The target is a rubrerythrin diiron-binding domain-containing protein from Magnetococcaceae, possibly a single domain of it.

Target sequence: MNTVTAILKQALAHEAKGTAIYEKAAEITTHDDSRMLFLELAQMEDGHATQLIEQAAKSFKDINAAELKKFVDEEEGKPAPEAIVAEMADGEMRDVLNAALRFEKEAIDHYNNLLGAVESDDLKRLCQTLLKEEQGHVKQIERTLMSLDMPDEERPDL

Starting minibinder: EEEEEEESKRVKRKKRRLRRAIRRTRRSEGLRELLQRIFDSVEVDNEESLRELAKAIIKIYKAARR

A model of the two together, with the target as the first chain:
């Protein structure tokens, strides 16, 4: 397994865990609005995995898209990490979003470290792309957290 | 010979999870029944179709919660 594929599998495993986290949160919450938000976030994570596979297949030689899709499916079939499930408590929106935020920030730290360690320009660009994607996830979660402190009439998604 | 079953495992898992989430909608019985009817009316056999169905369900819920 080449280094590009190894890095991609790490990124896809992270996306799959994010999907599993939000799907579990949707299962445990008792609030309809929270459940629908978590389903939406799970769908976004799943869409990012699909996009990553497609982008990698265009950018790098010898990428097996079918293998990567099968890998994502297997990872999504695994239970959400127990430590993160514990942080989500009863599935309250703020608890889930804070747990997810910590999860995404760990990925940012990982890709920053990897970016400093890889020597190939292609690998640096891959790590920068992955870092930018995870920063986007963090921004989305932070915007959603900020919206919880606003009156319903002022929320942007209306 | 059973390749269709392999491809459908992920779709079946995600479909089951979406159906369960819809059935737990508590805001109103009418909204839950509408979402269930929409979910049951669409034949889904691939991830793209399931993703579009989930988007539609969420959009209808958001419109109705107002």
């Amino acid at each position: 397994m080449n280094t590009v594929t190894a890095i991609l599998k790490q990124a896809l495993a992270h996306e799959a865990k994010g999907t599993a986290i939000y799907e579990k949160a949707a299962e445990i919450t008792t609030h309809d609005d929270s459940r629908m938000l978590f389903l939406e976030l799970a769908q976004m994570e799943d869409g990012h995995a699909t996009q990553l596979i497609e982008q990698a297949a265009k950018s790098f030689k010898d990428i097996n898209a079918a293998e990567l899709k099968k890998f994502v499916d297997e990872e999504e079939g695994k239970p959400a990490p127990e430590a993160i499930v514990a942080e989500m408590a009863d599935g309250e929106m703020r608890d889930v979003l804070n747990a997810a935020l910590r999860f995404e920030k760990e990925a940012i730290d990982h890709y920053n470290n990897l970016l400093g360690a890889v020597e190939s320009d292609d690998l640096k660009r891959l790590c920068q792309t992955l870092l930018k994607e995870e920063q986007g996830h963090v921004k989305q979660i932070e915007r959603t957290l900020m919206s919880l402190d606003m009156p319903d009439e002022e929320r942007p998604d209306l | 010979e059973e390749e269709e079953e392999e491809e459908s495992k992920r779709v079946k898992r995600k479909k089951r999870r979406l159906r369960r989430a819809i059935r737990r909608t508590r805001r109103s019985e009418g909204l839950r029944e509408l979402l269930q009817r929409i979910f049951d009316s669409v034949e889904v056999d691939n991830e793209e179709s399931l993703r579009e169905l989930a988007k539609a369900i969420i959009k209808i819920y958001k419109a109705a919660r107002r």

The site was a largely acidic helical surface. The binder's first helix presented lysines and arginines to target E23, E27, D46, D73 and E76, and the following loop met target D32 and D33. Its third helix lay across target D33, M36, L39, E40 and Q43. Every structure and binding outcome here was computed, not measured.

## Round 1

E6->V and A54->V together were predicted to boost binding and were carried forward. In the first helix, E6 had lacked a steady partner, whereas V6 rested against target K70. In the third, V54 met target Q43 as alanine had. Added nonpolar contact may have outweighed the loss of R51's salt bridge to target D46 and I58's contact with target L39, but neither edit was tested alone.

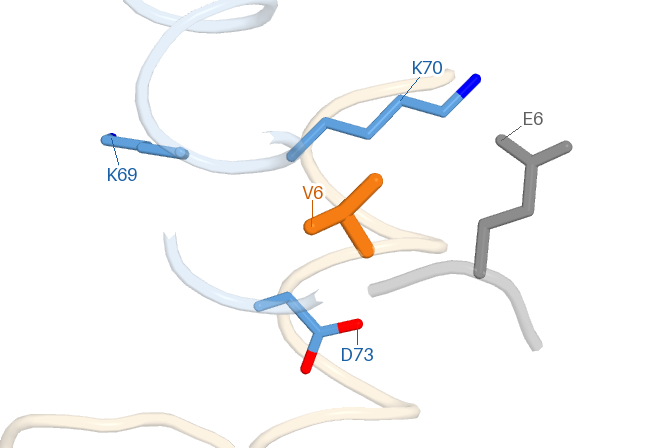
E6->V near target K69, K70 and D73, with the old binder overlaid on the new pose (old side chain gray, new orange, target residues blue). Each close-up shows one of several predicted models, with close polar atoms joined by dashes; the discussion ignores those that don't recur across predictions.

## Round 2

R13->K, R26->T and I58->M gave a far poorer predicted binder and were dropped. R13 had paired with target D73 and E76, loop residue R26 had touched target T30 and D32, and I58 had leaned on target E40. The variant could not be placed reliably, leaving the cause unclear.

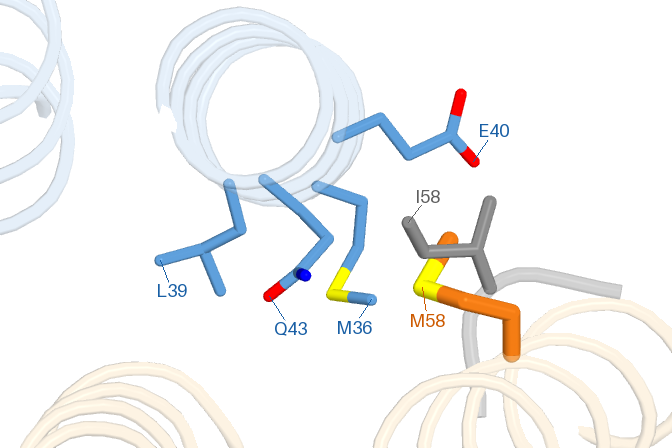
I58->M beside target M36, L39, E40 and Q43.

## Round 3

R17->K, R27->Q and K55->V were expected to reduce affinity and were not kept. K17 preserved the salt bridge to target E23, and position 55 had little contact before or after. Neutral Q27 kept its backbone hydrogen bond to target D32 but lost the bridge to D33, one plausible cost. Binder R51 also lost its hydrogen bond to target Q43.

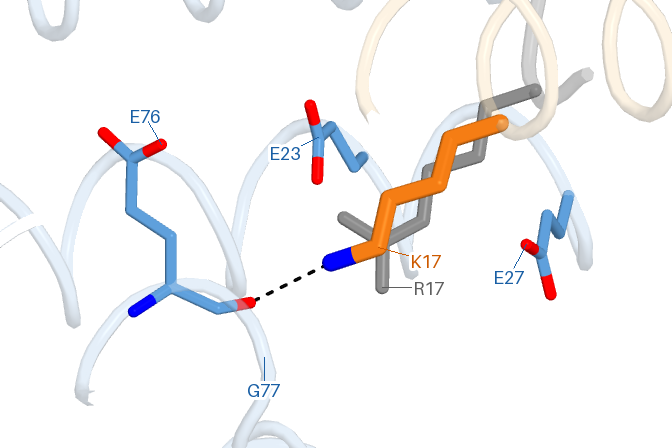
R17->K with target E23, E27, E76 and G77.

## Round 4

K14->Q alone was predicted to diminish binding sharply. From the first helix, K14 had bridged three target carboxylates: E23, D46 and E76. No dependable pose emerged with glutamine, suggesting that a neutral amide could not replace a positive charge in this cluster.

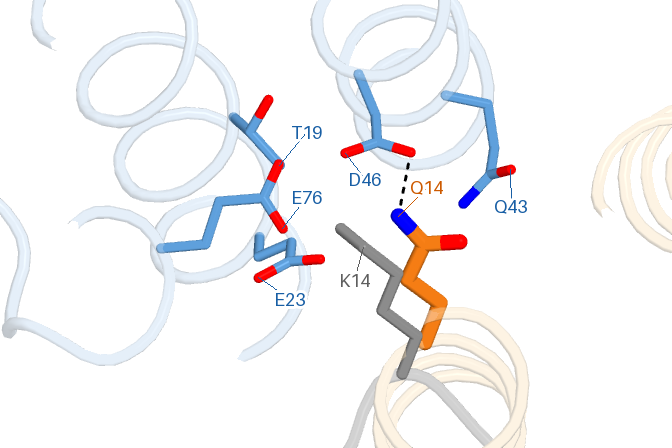
K14->Q among target E23, Q43, D46 and E76.

## Round 5

With K14->Q and R24->A, the design was predicted to bind much more weakly. R24, at the end of the first helix, had hydrogen-bonded to the backbone of target E27 while lying near the like-charged target R35. Any relief of that repulsion apparently failed to offset losing K14, and the binding mode was uncertain.

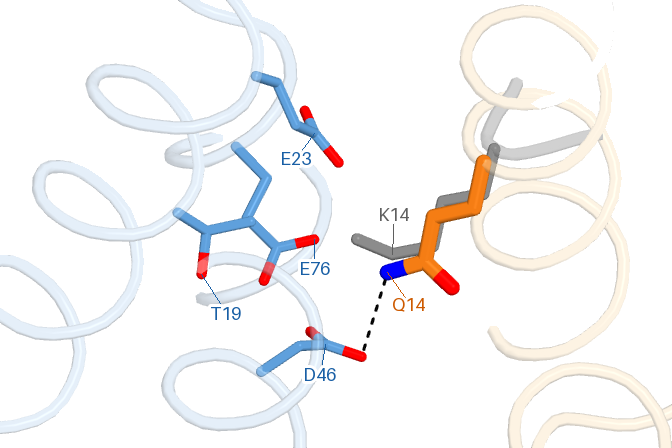
K14->Q with target T19, E23, D46 and E76.

## Round 6

K14->Q, R24->G and R27->D were expected to reduce affinity greatly. No reliable complex was obtained. The edits removed three positive charges facing an acidic surface and put a carboxylate where R27 had paired with target D33, probably adding repulsion.

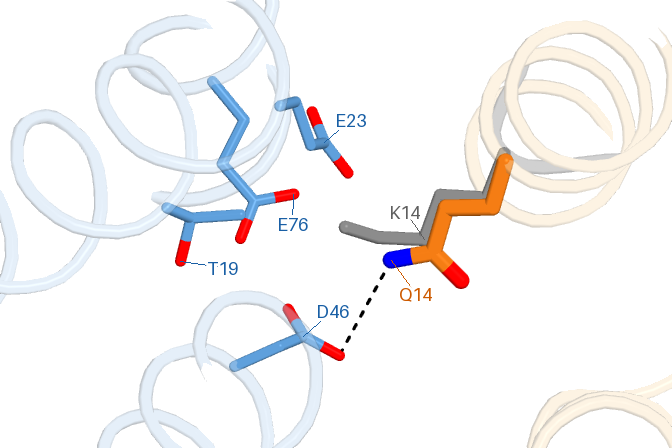
K14->Q facing target E23, D46 and E76.

## Round 7

R10->P, K14->Y and K55->A made a much poorer predicted binder. R10 and K14 had both bridged to target D46 and E76, and neither replacement was charged. Proline may also have disrupted the first helix, though there was no trustworthy pose to inspect.

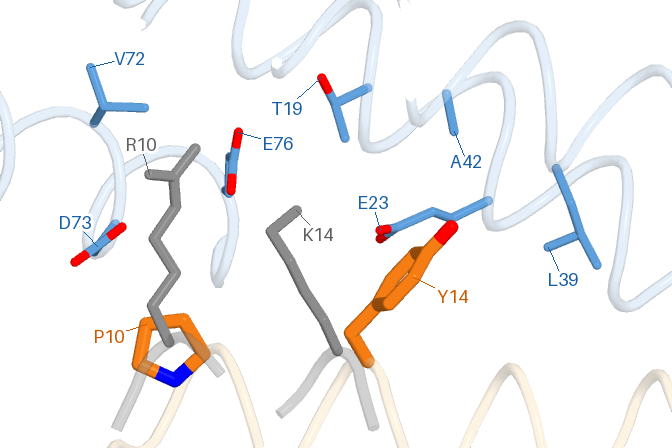
K14->Y and R10->P near target E23, L39, D73 and E76.

## Round 8

Y61->H was predicted to diminish binding. In the third helix, Y61 had nestled against target D32, D33 and M36, hydrogen-bonding to both the side chain and backbone of D33. The smaller histidine kept the side-chain bond but lost the backbone bond and the packing against D33, suggesting that tyrosine's reach mattered. Binder K62 also lost its bridge to target E40, while L18 gained contact with target L39.

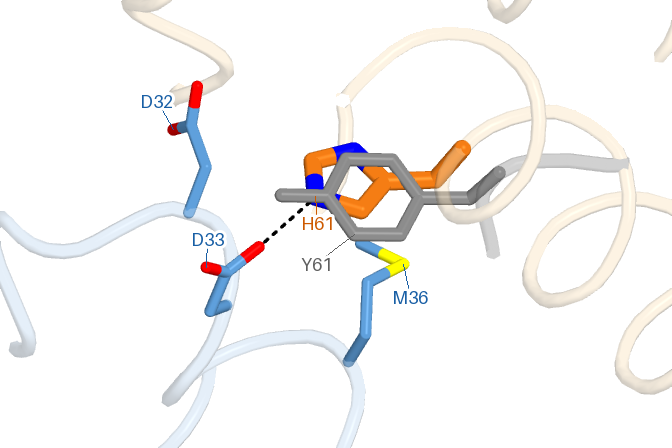
Y61->H against target D32, D33 and M36.

## Round 9

The combination of E3->M, R13->L and R24->H was predicted to bind far more weakly. E3 had touched target A66, and R24 had bonded to target E27 and R35. Leucine could not reproduce R13's bridges to target D73 and E76, a possible cause, but the new contacts were unresolved.

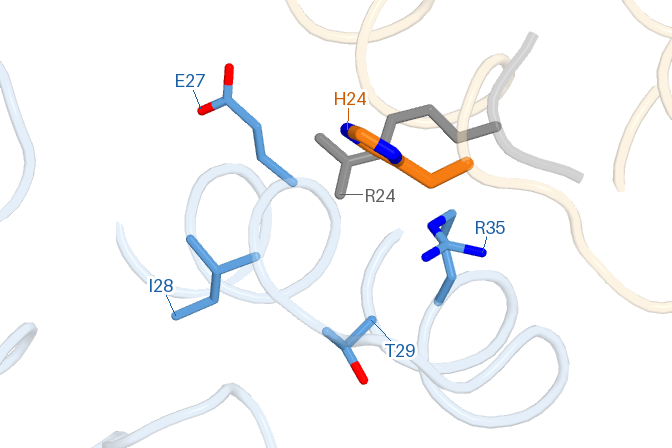
R24->H beside target E27, I28, T29 and R35.

## Round 10

R13->K, R17->N and R24->Y were expected to reduce affinity severely, leaving the round 1 design as the running best. These first-helix arginines had engaged target D73, E76, E23 and E27. Without a credible pose, the shorter reach at 13 could not be separated from the lost charges at 17 and 24.

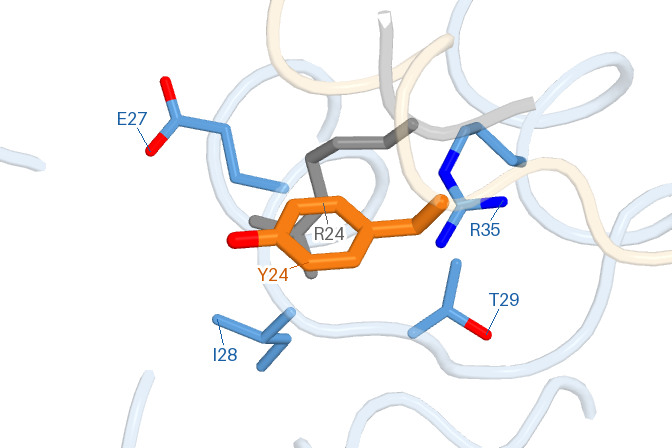
R24->Y beside target E27, I28, T29 and R35.

## Round 11

T25->I yielded a better predicted binder, which became the running best. The loop threonine had only grazed target D32, R35 and M36, whereas isoleucine settled against M36. Matching a hydrophobic side chain to methionine likely explained the gain, which came despite the loss of R51's hydrogen bond to target Q43.

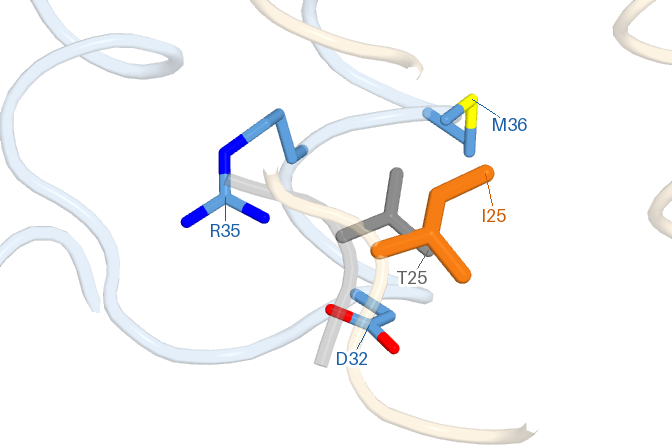
T25->I with target D32, R35 and M36.

## Round 12

K14->Q, R24->G and R27->K were predicted to diminish binding greatly. Q14 made hydrogen bonds to target E23 and Q43 in place of lysine's salt bridges. G24 gave up bonds to the backbone of target E27 and T29, while K27 still paired with target D33. Given round 4, the lost charge at 14 was the likeliest cause.

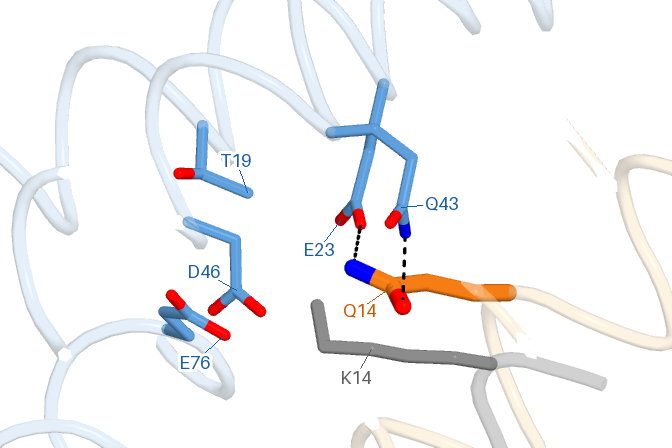
K14->Q amid target T19, E23, Q43, D46 and E76.

## Round 13

Y61->F with R66->K produced a far poorer predicted binder. Phenylalanine retained the ring's packing but, lacking a hydroxyl, lost the hydrogen bonds to target D33. At the binder's C-terminus, K66 lost arginine's bridge to target D157. Either loss could have mattered, and new contacts along the first helix did not compensate.

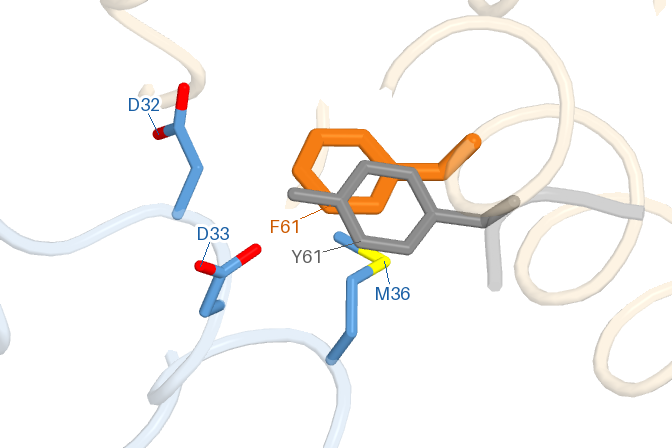
Y61->F against target D32, D33 and M36.

## Round 14

R10->A left predicted binding essentially unchanged and was not adopted. Alanine still touched target D73, but arginine's bridges to D46 and E76 disappeared, as did binder K14's bridge to target E23. R51 regained its bond to target Q43. Despite its contacts, R10 seemed to offer little net benefit.

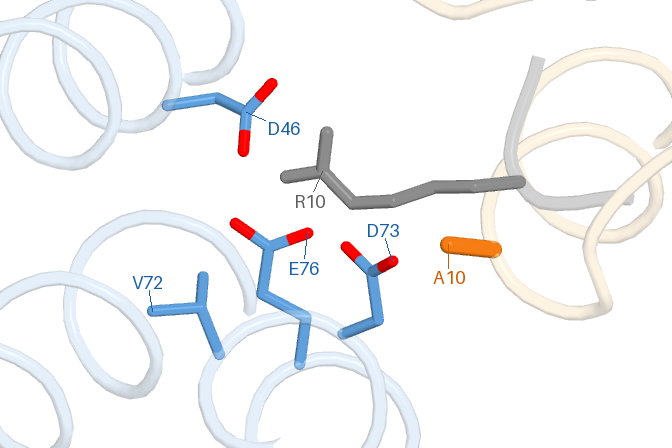
R10->A near target D46, V72, D73 and E76.

## Round 15

E3->A, R10->K and R24->A were expected to enhance affinity, and all entered the running best. K10 kept the bridges to target D46 and E76 and added one to D73, although it lay near target K69. A24 shed arginine's bonds to the target backbone but also its likely repulsion with target R35. A3 lost glutamate's bridge to target K69, which now paired with binder E47.

Elsewhere, V6 gained contact with target E74, while R13 and K14 lost bridges to target D73 and D46, respectively. No single edit could be credited.

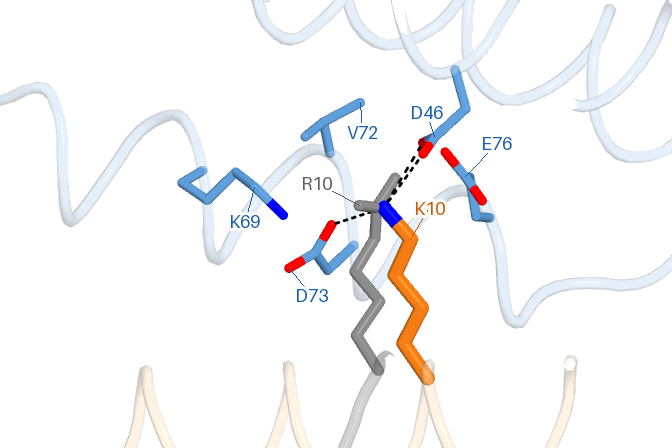
R10->K among target D46, K69, D73 and E76.

## Round 16

With E2->D, K10->R and I58->V, the design was predicted to bind much more weakly, and the edits were discarded. The shorter D2 lost contact with target K70, R10 lacked lysine's bridge to target D73, and V58 still met target E40. Several shifts from round 15 reversed, including binder E47's pairing with target K69. That hinted at a preference for lysine at 10, though the two shortened side chains may have contributed.

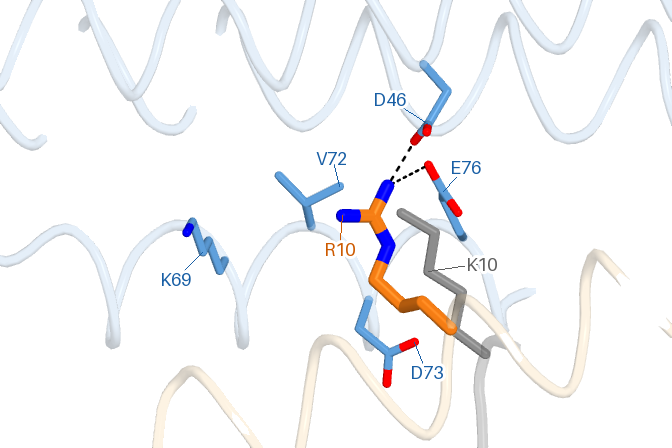
K10->R among target D46, K69, D73 and E76.

## The final design and the target's preferences

The best design came from round 15. It carried E3->A, E6->V, R10->K, R24->A, T25->I and A54->V, and was predicted to bind far more tightly than the start, with a confidently modelled interface.

Final sequence: EEAEEVESKKVKRKKRRLRRAIRAIRRSEGLRELLQRIFDSVEVDNEESLRELVKAIIKIYKAARR

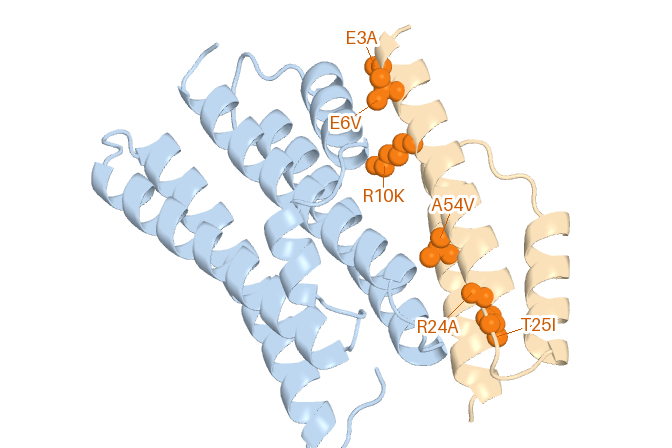
The final complex, with the target pale blue, the binder pale orange and side chains that differ from the start as orange spheres.

The predictions favored positive charge along the binder's first helix, most clearly K14 facing target E23 and E76. K10 and R17 added salt bridges, although alanine matched arginine at 10. In the loop, they favored hydrophobic I25 against target M36 and, less certainly, a basic residue at 27 beside target D33. On the third helix, they favored Y61, which combined ring packing with hydrogen bonds to target D33, supported by I58 and the basic K62, R65 and R66. The gains with A3, V6, K10, A24 and V54 came only in combinations.

The predictions argued against neutralizing K14 or replacing Y61. Every variant that changed R13 or I58 also fared much worse, though always alongside other edits, so even conservative swaps there call for testing one at a time.